Scientist: The target is a DUF2969 domain-containing protein from Enterococcaceae.

Target sequence: MKKNKDIEVRIEETKKTISGSTYDVTELYIGKKKIGEVLAYGPKEFQSFMDNEELGASKSLDLAIESIIRQWNLHE

Starting nanobody sequence: EVQLVESGGGLVQPGRSLTLSCAASGFTVSTAYMGWYRQAPGKQRELVAAIGLESPEYADSVKGRFTISRDNAKNSIYLQMNSLRPEDTALYYCAAFVFSTMTQYWGQGTQVTVSS

Modelled complex:
Amino acid sequence: MKKNKDIEVRIEETKKTISGSTYDVTELYIGKKKIGEVLAYGPKEFQSFMDNEELGASKSLDLAIESIIRQWNLHE
Amino acid sequence: EVQLVESGGGLVQPGRSLTLSCAASGFTVSTAYMGWYRQAPGKQRELVAAIGLESPEYADSVKGRFTISRDNAKNSIYLQMNSLRPEDTALYYCAAFVFSTMTQYWGQGTQVTVSS
Repeated sequence: MKKNKDIEVRIEETKKTISGSTYDVTELYIGKKKIGEVLAYGPKEFQSFMDNEELGASKSLDLAIESIIRQWNLHE
Repeated sequence: EVQLVESGGGLVQPGRSLTLSCAASGFTVSTAYMGWYRQAPGKQRELVAAIGLESPEYADSVKGRFTISRDNAKNSIYLQMNSLRPEDTALYYCAAFVFSTMTQYWGQGTQVTVSS
């Protein structure tokens, strides 16, 4: 009996201070490996990062997470 | 509760076309990041095409030949495969990343065999 394994992405929430301003950060993990993070610069401004590279800005957290999942699935 | 059911695979000659379908239940396809993956015997699974909240993306090996699409009324995604080649022979899987569960789910796969 063959069953494909579901892959859970775990979220860690933290904060980062940049030039005196504190921002919410959403970090994404598969197991122990960090696969990306999202910085919330505002209520409609989220910046996605993977391997310390900017992937682009999004108007929602879900869109920002999708951009990380898209990059992870396309090559990783 | 989440299910992905692929269909449309088969045996075809090189240069022919096939359309794969993936029917989803337990979530709405318009709110998920979905894609097609394939695995040939003895090889690692690779991403073929993905579709989400933004424009689709494709593996280099299938660009210009394959098209992924979504039909929200049928809660399904499709893979149109044109100009098929023997190296496209593989078991093709549908996968979905569902944001409400933060989990990627898989279908059982549908076999595509391209042979002269």

Colleague: The structures of the complexes are predicted, and every effect on binding is computed from them, not measured.

Scientist: Numbering each chain sequentially, what does S to G at binder position 55, in CDR2, do?

Colleague: The calculation is indifferent, so the starting design remains the current lead. Neither serine nor glycine makes a lasting contact with the target.

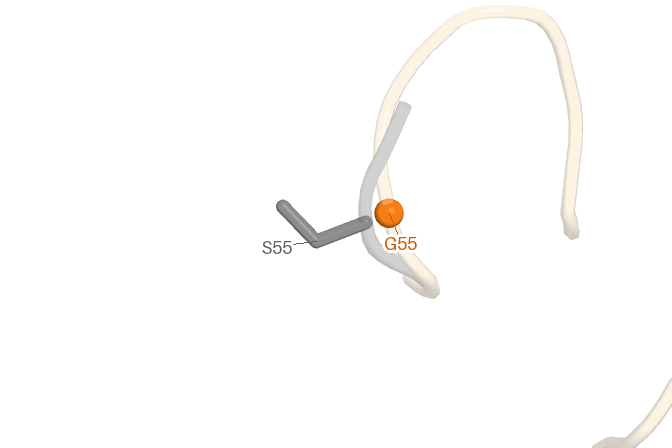
S to G at position 55, with the old binder overlaid on the new pose; close-ups show old side chains in gray, new in orange and target residues in blue, though none is near enough here. The close-ups each come from a single predicted structure, whose polar contacts are dashed; a bond that most other predictions lack is treated as absent in the text.

Scientist: What about E to T at position 57, also in CDR2?

Colleague: That mutation is favored, and the design becomes the current lead. Glutamate forms a salt bridge with the target's R70, whereas threonine has no consistent partner in this model. The contacts don't explain the gain.

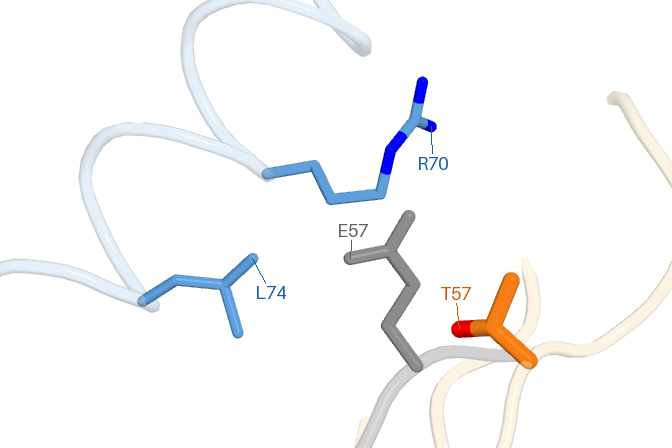
E to T at position 57, with target R70 and L74.

Scientist: Keeping T57, how does L to Y at position 53 in CDR2 fare?

Colleague: The calculation disfavors it. Leucine lies against target D62, L63 and E66, with a backbone hydrogen bond to E66. Tyrosine keeps only D62 and L63, perhaps because its larger ring shifts the loop.

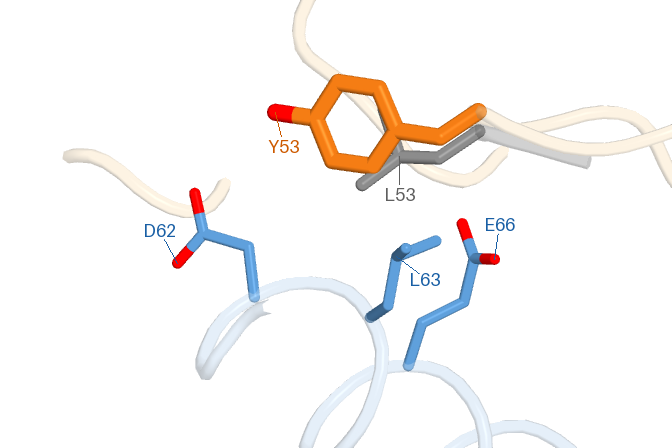
L to Y at position 53, with target D62, L63 and E66.

Scientist: And F to L at position 97, in CDR3?

Colleague: This design is disfavored. Phenylalanine rests on target V9 and I69, while leucine meets I11 in a shifted pose. New contacts form elsewhere, but others go, including the backbone hydrogen bond between binder M102 and target V9.

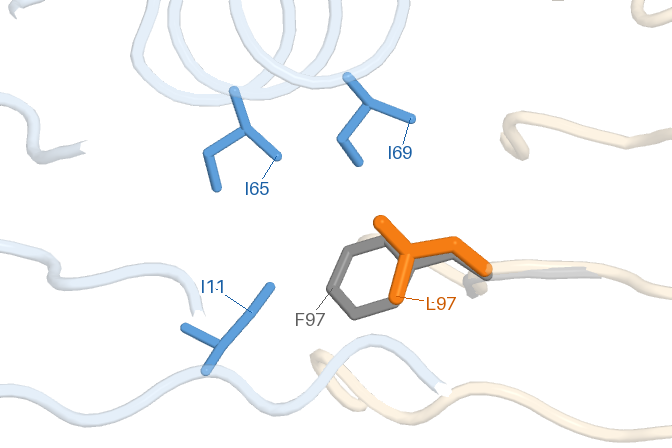
F to L at position 97, with the old binder overlaid on the new pose and target I11, I65 and I69.

Scientist: What about F to M at position 97?

Colleague: It is strongly disfavored, and the binder can no longer be placed reliably. Leucine and methionine are both hydrophobic, so the target's V9 and I69 probably need the ring's size and shape too.

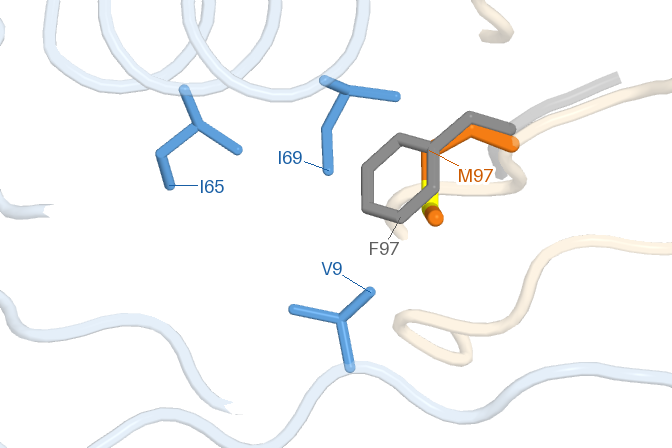
F to M at position 97, with target V9, I65 and I69.

Scientist: How does T to R at position 103, in CDR3, come out?

Colleague: It is disfavored by the calculation. Threonine touches target D6, I7 and E8. Arginine adds a salt bridge to E8 but leaves D6, and the charge pair may not repay the cost of ordering a long side chain.

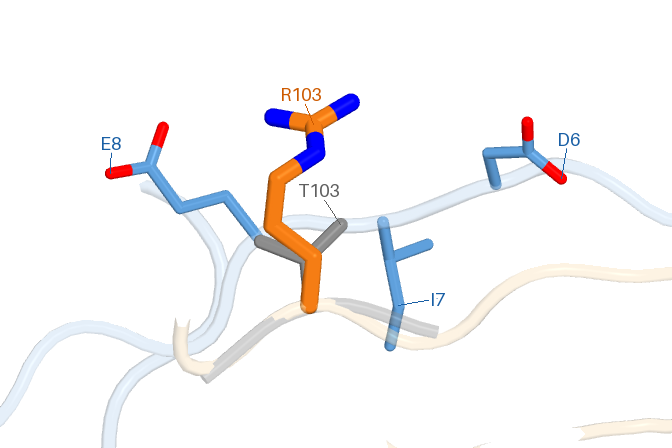
T to R at position 103, with target D6, I7 and E8.

Scientist: In CDR1, what does Y to R at position 33 do?

Colleague: The calculation strongly disfavors it. Tyrosine lies against target E66, I69 and R70, but arginine yields no dependable pose. Repulsion from the positive R70 is a plausible cause.

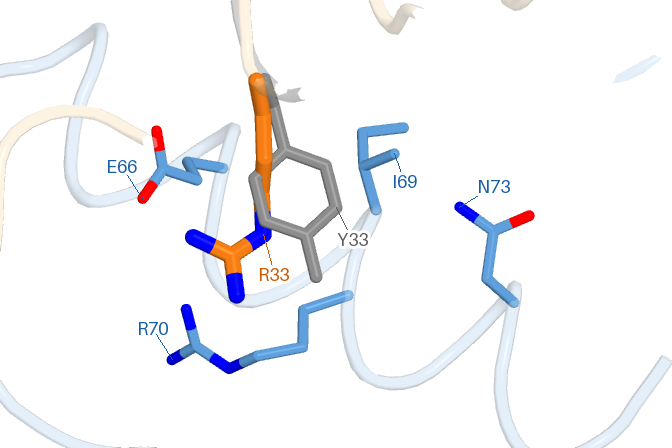
Y to R at position 33, overlaid on the earlier design's pose, with target E66, I69, R70 and N73.

Scientist: And Q to F at position 104, in CDR3?

Colleague: It comes out about level, so glutamine stays. Both residues pair their backbone with target I7. Phenylalanine trades a hydrogen bond to target N73 for packing against I69 and N73, while binder T103 loses touch with I7.

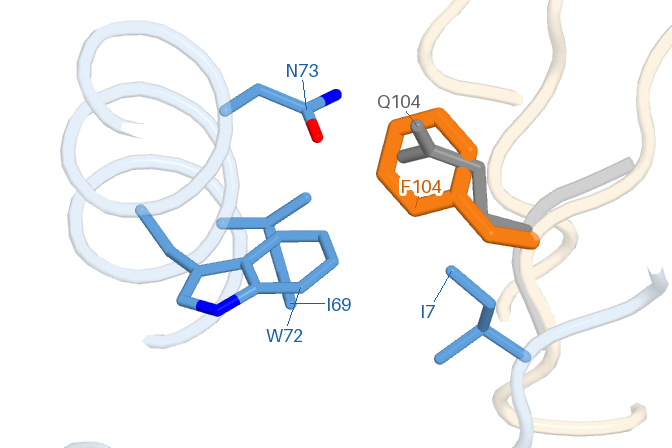
Q to F at position 104, with target I7, I69, W72 and N73.

Scientist: What happens with F to K at position 99, in CDR3?

Colleague: The mutation is disfavored. Phenylalanine spans target D62, I65 and E66, and lysine reaches only D62. Even beside acidic residues, a positive charge apparently can't replace that coverage.

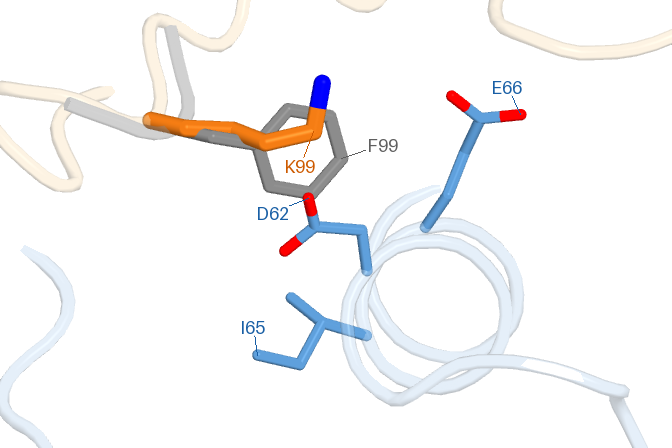
F to K at position 99, with target D62, I65 and E66.

Scientist: And F to Y at position 99?

Colleague: The calculation has no clear preference, and phenylalanine is kept. Tyrosine swaps the ring's packing for a hydrogen bond to target E66, and binder R45 gains a salt bridge to target E76. The gains may offset the loss.

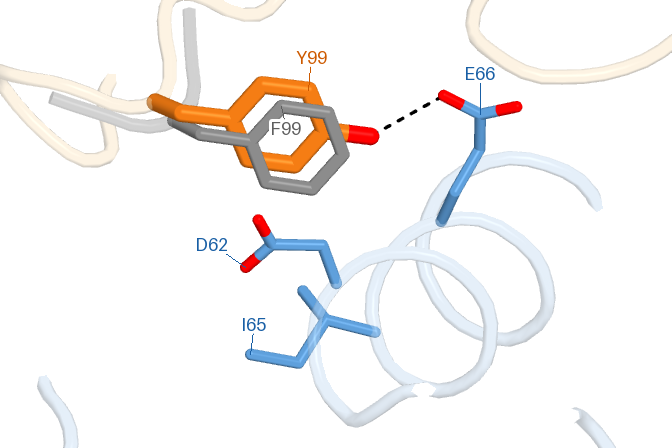
F to Y at position 99, with target D62, I65 and E66.

Scientist: What does S to G at position 55 do with T57 present?

Colleague: Here it is favored, giving a current lead with G55 and T57. Neither serine nor glycine engages the target steadily, so contacts offer no explanation. Glycine's backbone freedom might suit CDR2 once position 57 has changed.

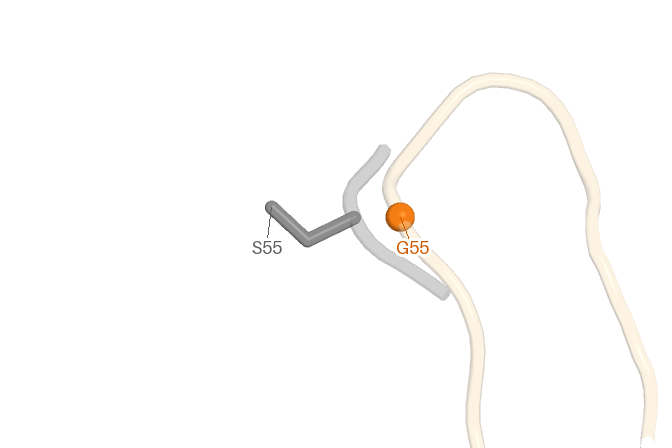
S to G at position 55, with no target residue near enough to draw.

Scientist: From that design, how about Q to M at position 104?

Colleague: That one is disfavored. The backbone bond to target I7 survives, but methionine loses glutamine's hydrogen bond to N73. This seems to outweigh a new contact between binder F97 and target I65.

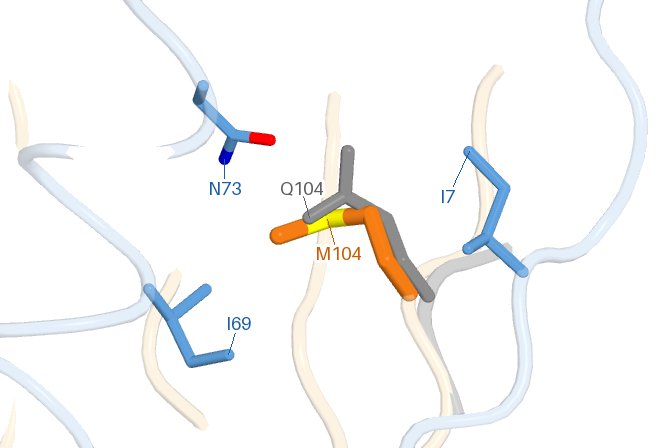
Q to M at position 104, with target I7, I69 and N73.

Scientist: What about Y to D at position 33?

Colleague: It is strongly favored by the calculation and joins the current lead. Aspartate gives up tyrosine's packing against target I69 and R70 and forms a salt bridge with R70, while staying against the like-charged E66. Framework contacts also rearrange: binder Y37 reaches target L74, binder L47 moves from L74 to R70, and binder R45 switches its hydrogen bond from target N4 to the N73 backbone. Given arginine's result at this position, complementing R70 probably matters more than repulsion from E66.

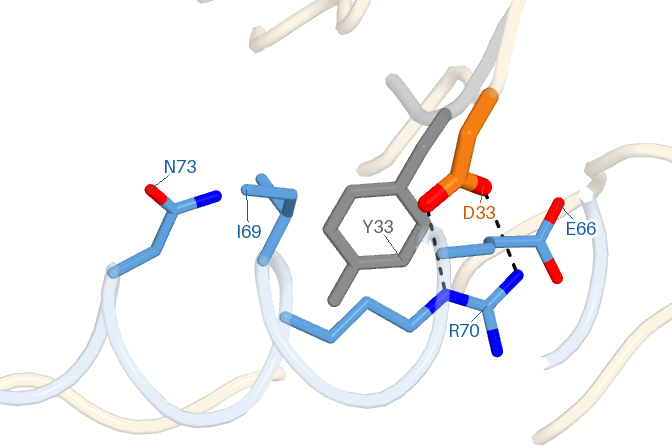
Y to D at position 33, with target E66, I69, R70 and N73.

Scientist: With D33 in place, what does Q to F at position 104 do?

Colleague: Now it is strongly disfavored. Phenylalanine keeps the backbone bond and touches target I7, V9, I69, W72 and N73, but loses the hydrogen bond to N73. Binder Y37 and L47 also lose their new contacts. The ring was tolerated earlier, so it may conflict with the rearranged interface.

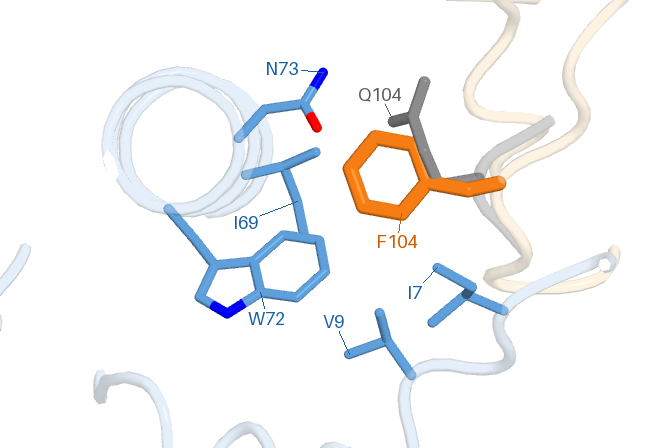
Q to F at position 104, with target I7, V9, I69, W72 and N73.

Scientist: And T to I at position 103?

Colleague: The effect is about neutral, so threonine remains. Both branched side chains sit against target D6 and E8, suggesting the hydroxyl is dispensable.

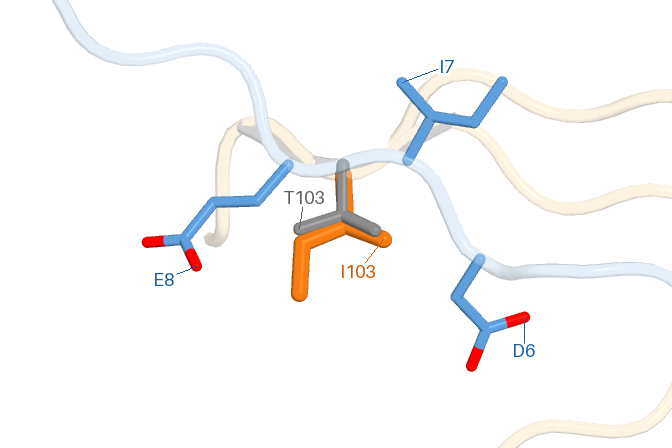
T to I at position 103, with target D6, I7 and E8.

Scientist: How does F to N at position 99 fare?

Colleague: The calculation disfavors it. Where phenylalanine covers target D62, I65 and E66, asparagine only grazes D62, and binder M102 loses I65 too. As with lysine, the missing ring is the likely reason.

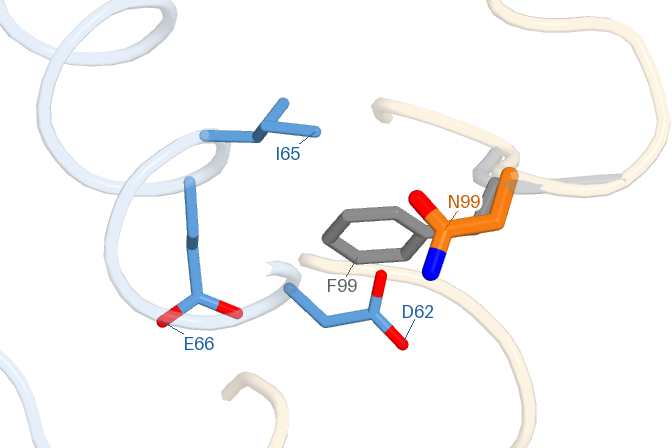
F to N at position 99, with target D62, I65 and E66.

Scientist: What about G to Y at position 52, in CDR2?

Colleague: This design is strongly disfavored. Glycine hardly reaches target E66 and R70, whereas tyrosine presses against both. However, binder D33 loses its salt bridge to R70, and binder Y37 and R45 each lose a contact. The ring probably crowds the charge pair apart.

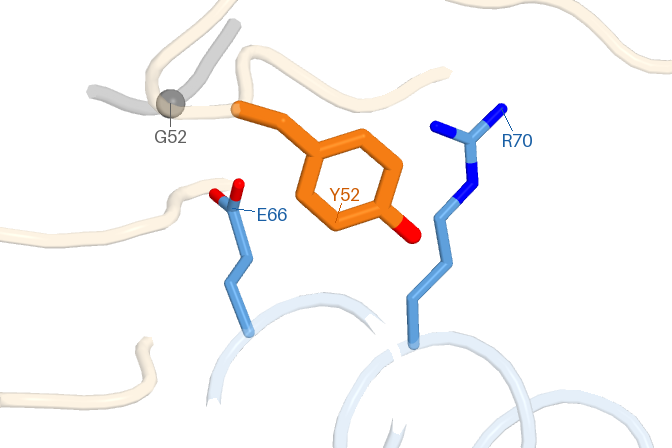
G to Y at position 52, with target E66 and R70.

Scientist: Which design is best overall?

Colleague: The one combining Y to D at position 33, S to G at position 55 and E to T at position 57. It is strongly favored over the start, with a confidently predicted interface.

Final sequence: EVQLVESGGGLVQPGRSLTLSCAASGFTVSTADMGWYRQAPGKQRELVAAIGLEGPTYADSVKGRFTISRDNAKNSIYLQMNSLRPEDTALYYCAAFVFSTMTQYWGQGTQVTVSS

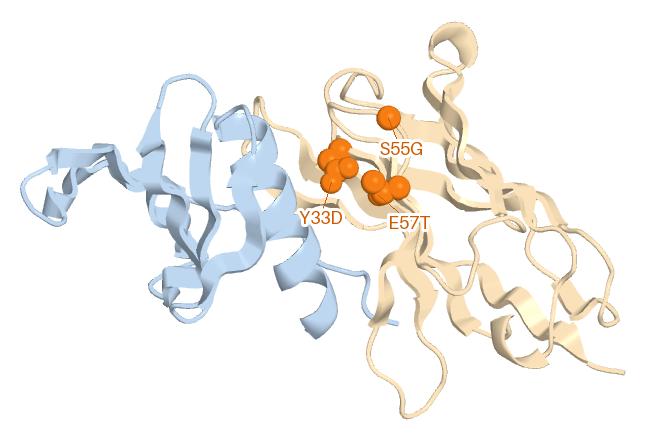
The whole final complex, with the target pale blue, the binder pale orange and side chains that differ from the start as orange spheres.

Scientist: So what does this target want from a binder?

Colleague: Around the target's R70, the predictions favor a short acidic residue at binder position 33, with glycine leaving room at 52. They prefer threonine at 57, which hydrogen-bonds to R70 in the final model, and alongside it glycine at 55.

Along the same target helix, they favor leucine over tyrosine at binder position 53, phenylalanine at 97 and an aromatic ring at 99. Binder M102 and Q104 pair their backbones with target V9 and I7, and glutamine's amide suits target N73. Binder position 103 accepts threonine or isoleucine.

The calculation argues against positive residues at binder positions 33, 99 and 103, against removing the rings at 97 and 99, and against bulk at 52 or, once D33 is present, at 104. Extra contacts aren't predicted to help when they displace the polar bonds to target R70 and N73 in that final interface.